# Fitting a nanobody to the loops of a cupin protein

The target is a cupin domain-containing protein from Caldilineae, and the sequence here may be just one domain of it.

Target sequence: MKVFPLSERVDRTGEVALGPDESGTLTTYLIYGKLAPGETGRRLRPGEGREEILFVIEGTVRLEGAGRSDITCHSGWAVALPEGSDLWLSNLTSRPAQYVIAGGFTEPARFLQELQREARREQLQRES

The site consists mostly of loops: target residues R12 to G14, A36 to T40 and L92 to S94. Strands contribute R42, R62 and E64. The binder is a nanobody, numbered sequentially along its chain rather than by an antibody scheme.

Starting nanobody: EVQLVESGGGLVQAGGSLRLSCVASGITFSLIDAAWYRQPPGNERDWVATINKEQILYADSVKGRFTVSRDNAKNTLYLQMNSLEPEDTATYYCWDFRNRIWGQGTLVTVSS

Structure prediction before any mutation:
């Protein structure tokens, strides 16, 4: 079992991801993120074949989407982000905010095919 | 390519004032969402102030003494520092949230 110190790998204004290529998990990934005081415009889009849940560890974040009212998410609160979500995160407070995003793949069979493709590619590189 | 250049630092006596500038060079104005940070000697970089399109925010340690302003025509962000104290001694950096770049910093030394 391996420990991943994600909070030490992100600078105070960014994110760090733990994906299957590093974690050894098959269908899940985790993103640890920080928003600086007053930082706006961080995009939150799971992408094709993915769904996410954002959980606020500390502070307060505002979520904005096209054609939607803004949503405020406080410490200890979560927001579900189905596939196709496209939002923006902001921290309009004078304190840093921290969050995690737990993500998964909506089509596990396609994901397993990508893992098999990557493993085959790595084996060919070793045999050349 | 966007670059940020801080200037206006120097040696000043406690109680004095300085005005720092951060000039963005590039095709488009880049300091719409920006922040000032400072790094005291031998310490980590600390947040000082943020300006975005909705508000200006200050760290508690500088509130009432420091003022952020912006001149869009000059692509310049300013930090007016009044009532300076020895603990304000640091290298001051500007940060652009949109382009995610730092300036090289300008040193401020406040003597007692």

All structures and effects on binding described here come from computation, not from experiment.

## R100Y

Binder R100, in CDR3, rests against target T13, hydrogen-bonds to its backbone and forms a salt bridge with E39, but lies near the positive R42. What happens if it becomes tyrosine?

Predicted affinity rises, and the mutation is kept. Y100 still rests on T13 and hydrogen-bonds to E39. A neutral ring may preserve useful contact while avoiding repulsion from R42.

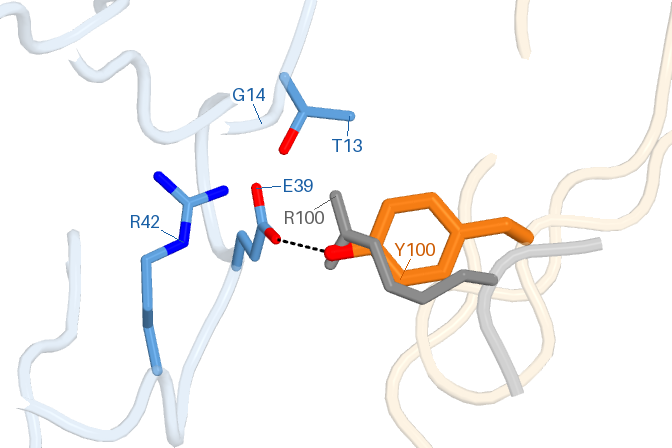
R100Y beside target T13, G14, E39 and R42, with the old side chain gray, the new one orange and target residues blue. In every panel, a dashed line is a polar contact in that particular model; a bond that most other predictions lack is treated as absent in the text.

## F97W

Binder F97, also in CDR3, lies against target A36 and E39. How does tryptophan do in its place?

The variant ranks far lower, so F97 stays. No reliable binding geometry emerges, and one possibility is that the larger ring does not fit.

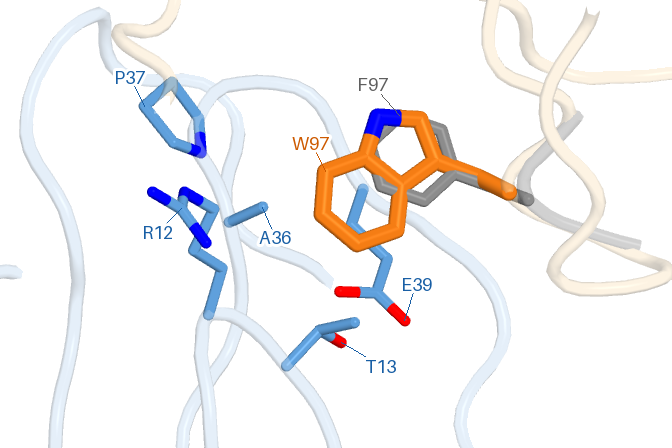
F97W overlaid on the earlier pose, near target T13, A36, P37 and E39.

## T50V

In CDR2, binder T50 touches target P37 and G38 and hydrogen-bonds to the P37 backbone. What does valine, with nearly the same shape, do here?

Predicted affinity falls sharply, the binder's placement becomes uncertain, and T50 is retained. Valine has a methyl where threonine has a hydroxyl, which suggests that the hydrogen bond matters.

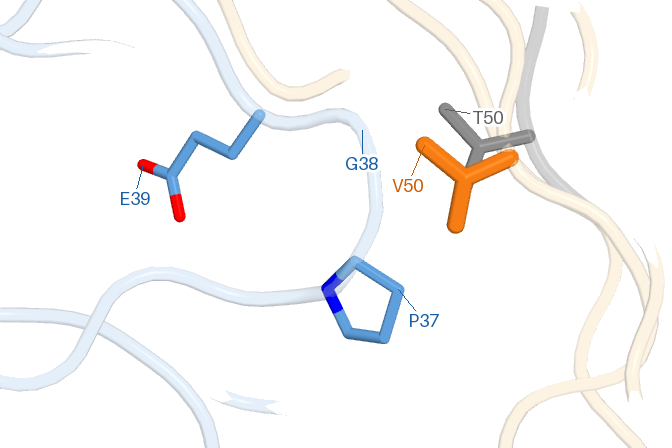
T50V placed on the earlier pose, beside target P37, G38 and E39.

## L57F and Y100E

Binder L57, in CDR2, contacts target T93, while binder Y100 meets target T13 and E39. What follows from phenylalanine at 57 and glutamate at 100?

The pair is predicted to destabilize the complex greatly and is discarded. There is no dependable structure to inspect. Glutamate might be repelled by target E39, but either mutation could be responsible.

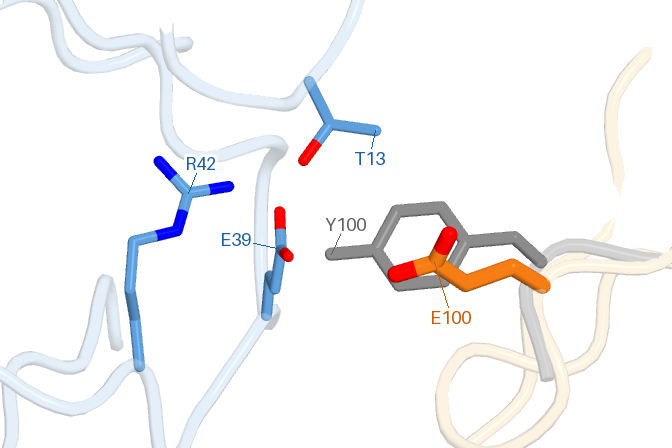
Y100E overlaid on the earlier pose, with target T13, E39 and R42.

## D33N

Binder D33, in CDR1, sits against target T40 and hydrogen-bonds to its backbone and side chain. Does exchanging the acid for an amide matter?

Predicted affinity increases, and N33 joins Y100 in the best design so far. Asparagine keeps the bonds to T40, adds one to the target G38 backbone and touches E39. Unlike aspartate it can donate a hydrogen bond, and losing a negative charge near E39 may also help.

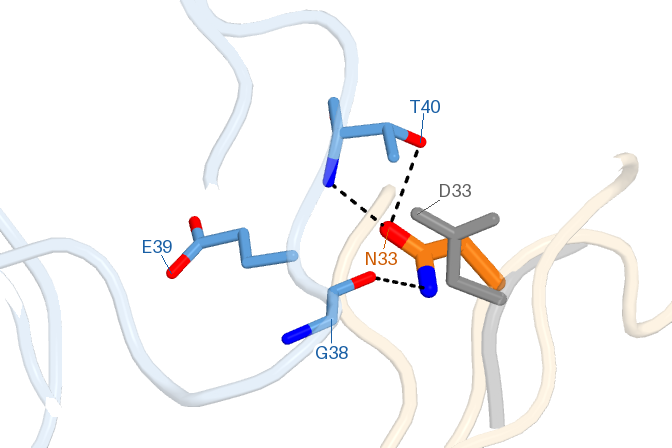
D33N beside target G38, E39 and T40.

## N52D and L57D

In CDR2, binder N52 hydrogen-bonds to the target G38 backbone and touches T40, while binder L57 leans on target T93. What if both become aspartate?

This is expected to reduce affinity severely, and neither mutation is kept. The modelled arrangement is unreliable. Losing a hydrogen-bond donor, losing a nonpolar contact and adding negative charge are all plausible causes.

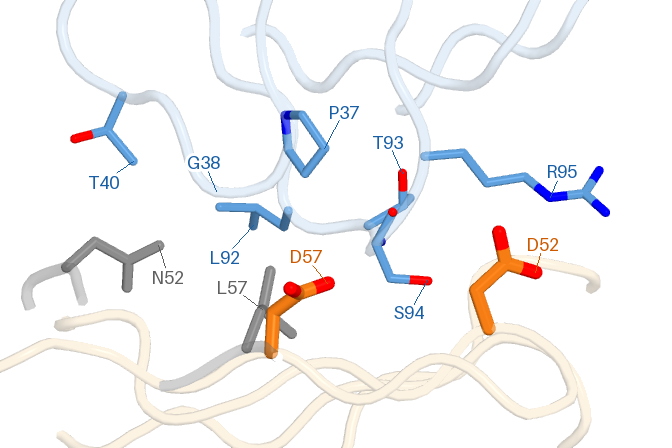
N52D and L57D, with target G38, T40, L92 and T93.

## N33K

Binder N33 hydrogen-bonds to target G38 and T40 and touches the acidic E39. How does a lysine fare there?

It ranks far lower, with no well-defined complex, and N33 remains. Although E39 offers an opposite charge, lysine is probably too long to reproduce the amide's close bonds to the loop.

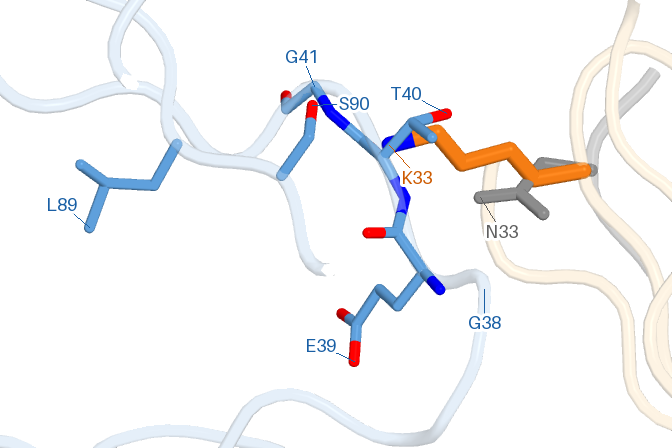
N33K set on the earlier pose, near target G38, E39, T40 and G41.

## N33Y and F97S

Binder N33 bonds to target G38 and T40, and binder F97 now contacts target T13, A36 and E39. What comes of gaining a ring at 33 and trading the one at 97 for serine?

Predicted affinity decreases steeply, so the variant is dropped. Its placement cannot be trusted. Tyrosine may crowd the loop and serine may leave a gap, but this variant cannot separate the effects.

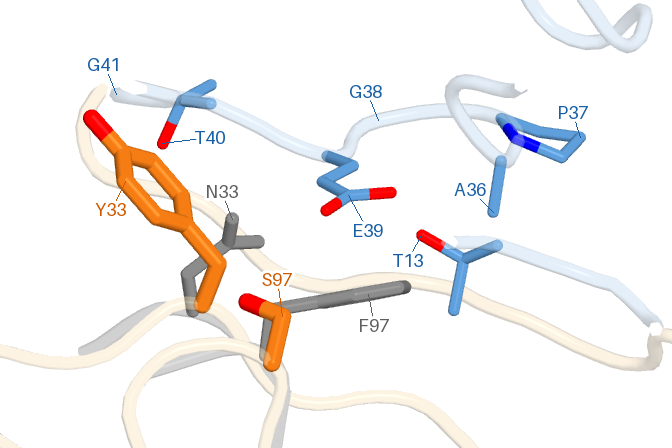
N33Y and F97S overlaid on the earlier pose, with target T13 and A36 to G41.

## F29S and Y100R

Binder F29, in CDR1, has no consistent contact with the target, and binder Y100 at this stage touches only target T13. What happens with serine at 29 and a return to arginine at 100?

The variant ranks higher, so the best design so far now carries S29, N33 and R100. Arginine regains its bond to the T13 backbone and its salt bridge with E39, again near R42. S29 makes no lasting contact, and a salt bridge between binder E44 and target R12 disappears.

Since tyrosine outranks arginine in the starting design, the contacts do not fully explain this. N33 may alter the preference at 100, or S29 may act indirectly; neither mutation can take the credit alone.

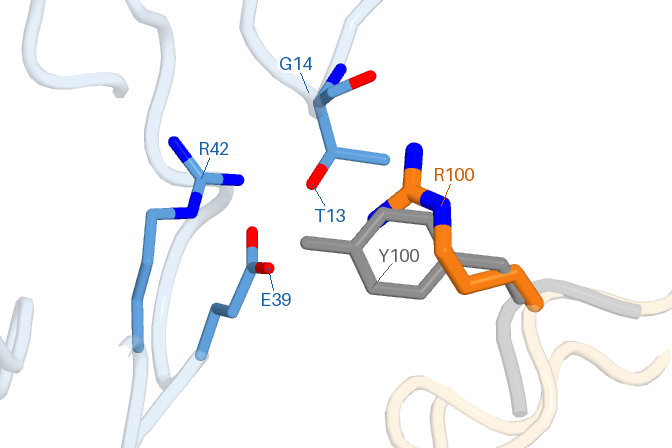
Y100R beside target T13, G14, E39 and R42.

## N33G and F97W

Binder N33 holds target G38 and T40, while binder F97 lies against target T13, A36 and E39. How does glycine at 33 combine with tryptophan at 97?

Predicted affinity falls a long way, no convincing complex forms, and both mutations are rejected. F97W is already damaging alone in an earlier design, so glycine's share is unknown.

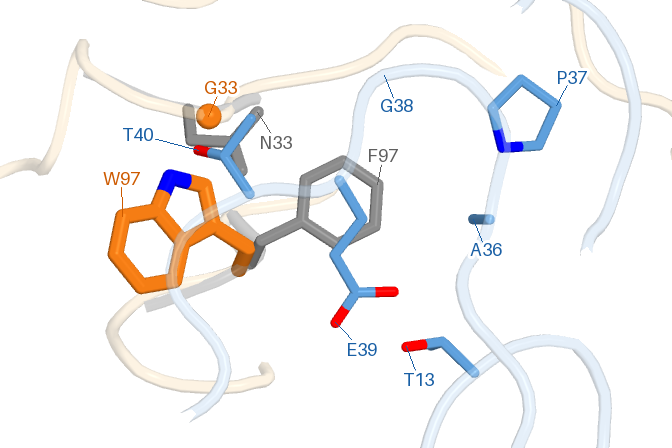
N33G and F97W placed on the earlier pose, with target T13 and A36 to T40.

## R100N

Binder R100 reaches target T13 and E39 while lying near R42. What does a short, neutral asparagine do instead?

It is expected to reduce affinity, and R100 stays. N100 has no persistent target contact, and binder N33 loses its bonds to G38 and T40. Binder E44, W95 and F97 gain contacts with target R12, A36 and T40, respectively, apparently without compensating. Asparagine seems to lack the reach that arginine and tyrosine share.

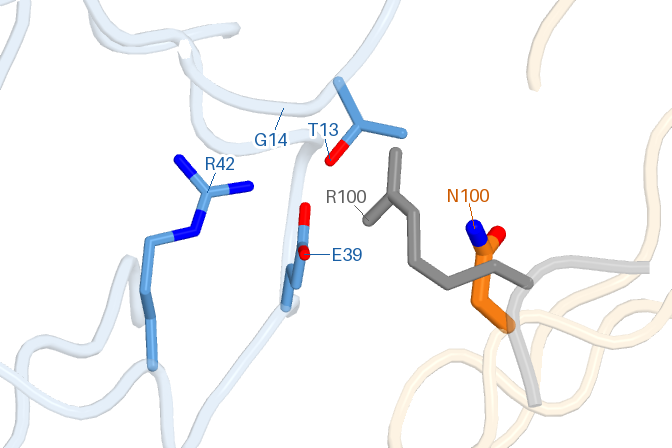
R100N near target T13, G14, E39 and R42.

## N33Y

Binder N33 hydrogen-bonds to target G38 and T40. What does tyrosine do here when binder F97 is left in place?

The mutation is predicted to destabilize the complex strongly and is not kept. The binding geometry is unresolved, but tyrosine alone suffices for a large loss, probably because its ring is too bulky so near the target backbone.

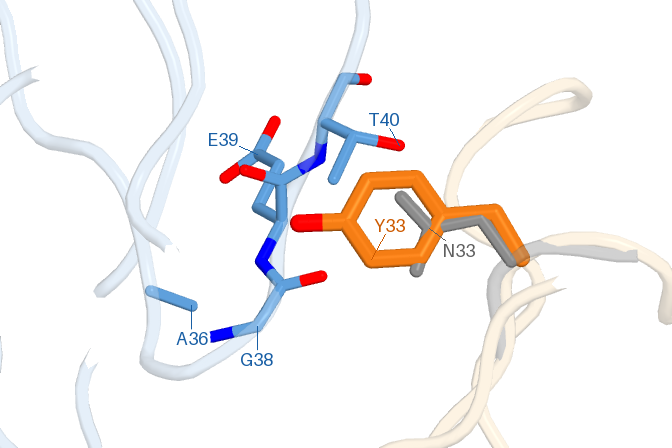
N33Y overlaid on the earlier pose, with target A36, G38, E39 and T40.

## N33V

Valine is much nearer asparagine in size. How does it serve in place of binder N33 and its bonds to target G38 and T40?

Predicted affinity decreases, though less than with tyrosine, and N33 is retained. V33 only grazes G38 and T40. Binder R100 gains hydrogen bonds to target R12, while binder Y37 and W95 lose their contacts with target R12 and T13. Valine likely fits the space but cannot supply the polar bonds.

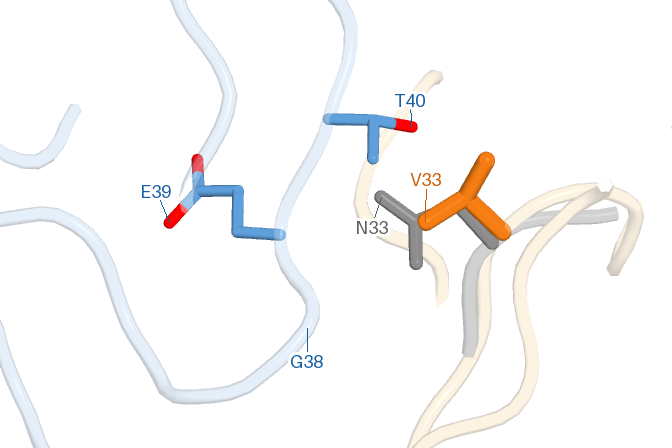
N33V beside target G38, E39 and T40.

## E54L

Binder E54, in CDR2, forms a salt bridge with target R62 but lies close to the negative E64. What is the effect of leucine?

Predicted affinity is about the same, and E54 stays. L54 settles against target L92. The new nonpolar contact and the relief from repulsion may balance the lost salt bridge.

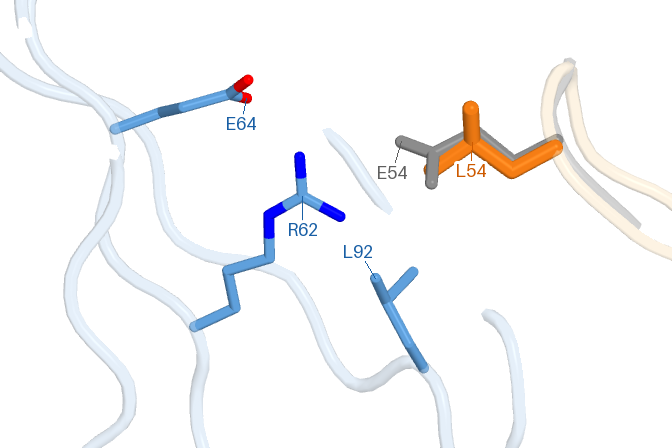
E54L with target R62, E64 and L92.

## Y58L

Binder Y58, in CDR2, just brushes target S94. Does leucine make a difference?

The variant ranks about level with the best design so far and is not adopted. L58 makes no regular contact with the target, so this position probably contributes little to the interface.

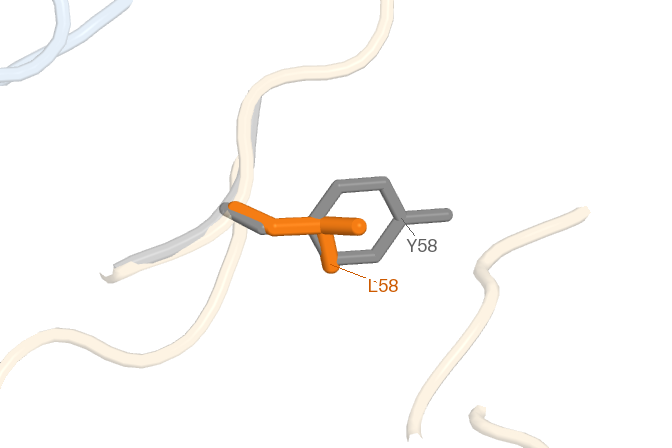
Y58L, with no target residue near enough to draw.

## T50I and R100E

Binder T50 hydrogen-bonds to the target P37 backbone, and binder R100 pairs with target E39. What results from isoleucine at 50 and glutamate at 100?

Predicted affinity falls heavily, with no credible placement, and the pair is discarded. Isoleucine lacks the hydroxyl, as valine does, and glutamate would face a like charge at E39. Either could account for the loss.

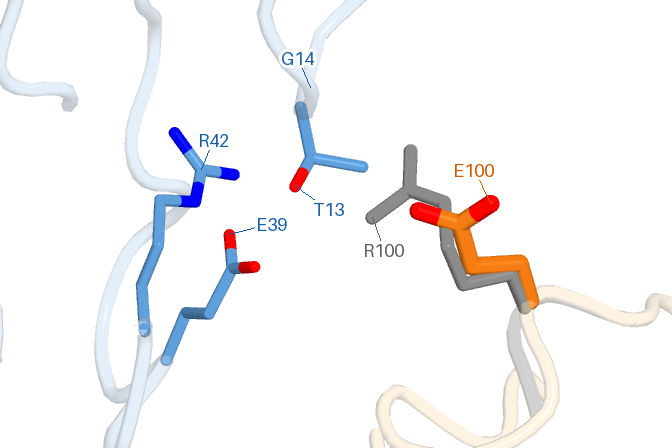
R100E set on the earlier pose, near target T13, G14, E39 and R42.

## N52L

Binder N52 bonds to the target G38 backbone and rests against T40. How does the similarly sized leucine compare?

It ranks far lower, so N52 remains. The complex is too uncertain to read contacts from, but a nonpolar side chain would presumably leave the G38 backbone short of a partner.

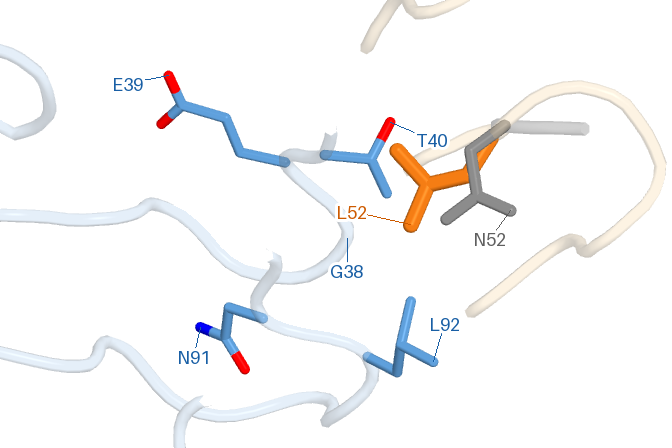
N52L overlaid on the earlier pose, with target G38, T40, N91 and L92.

## F97M

Binder F97 spans target T13, A36 and E39. What happens with methionine, which is also hydrophobic but flexible?

The mutation is expected to reduce affinity greatly, and F97 is kept. M97 touches only E39, and binder N33 loses its bonds to G38 and T40, although binder E44 pairs with target R12 and binder W95 reaches E39. Taken with F97W, this suggests that phenylalanine's particular size and shape help seat the interface.

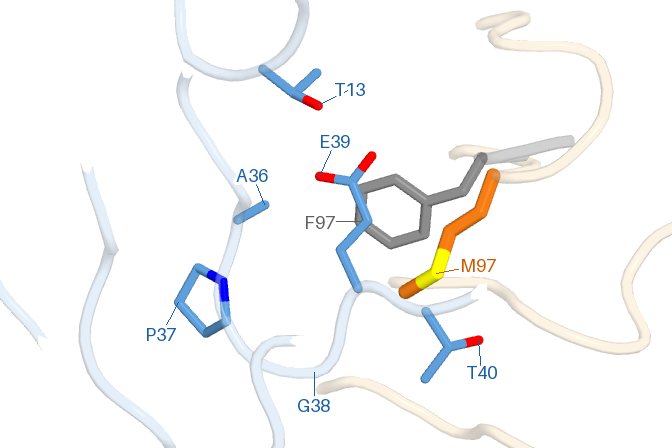
F97M beside target T13 and A36 to T40.

## The resulting design

The best design overall comes from the F29S and Y100R variant and ranks far higher than the start. Because position 100 returns to arginine, it differs from the starting nanobody only by F29S and D33N.

Final nanobody: EVQLVESGGGLVQAGGSLRLSCVASGITSSLINAAWYRQPPGNERDWVATINKEQILYADSVKGRFTVSRDNAKNTLYLQMNSLEPEDTATYYCWDFRNRIWGQGTLVTVSS

Its interface is predicted with confidence. Alongside the contacts of N33, T50, N52, E54, L57, F97 and R100, the binder's framework places Y37 against target R12 and W47 against target P37 and S94. Binder Q55 touches target L92 and hydrogen-bonds to its backbone, and binder W95 rests on target T13.

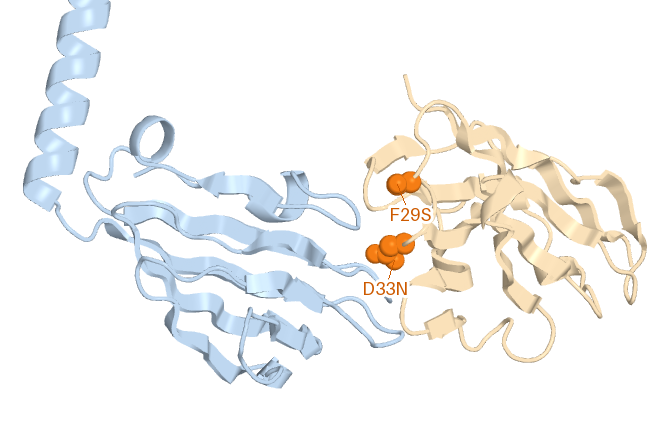
The whole final complex, with the target pale blue, the binder pale orange and the side chains that differ from the start as orange spheres.

## What this target wants from a binder

The predictions favor compact polar side chains that hydrogen-bond to the backbone of the target loop from P37 to T40: asparagine at binder position 33, threonine at 50 and asparagine at 52. They favor phenylalanine at 97, against target T13, A36 and E39. Position 100 appears to need a side chain long enough to reach T13 and able to bond to E39, as arginine and tyrosine can. Positions 54 and 58 accept leucine with little change, and the contribution of serine at 29 remains unresolved.

The predictions argue against nonpolar substitutes at 33, 50 and 52, even of similar size, and against long or bulky residues at 33. They also disfavor tryptophan or methionine at 97 and asparagine at 100. Acidic residues at 52, 57 and 100 appear only in double mutants that rank far lower, so they call for caution although their individual effects are unknown.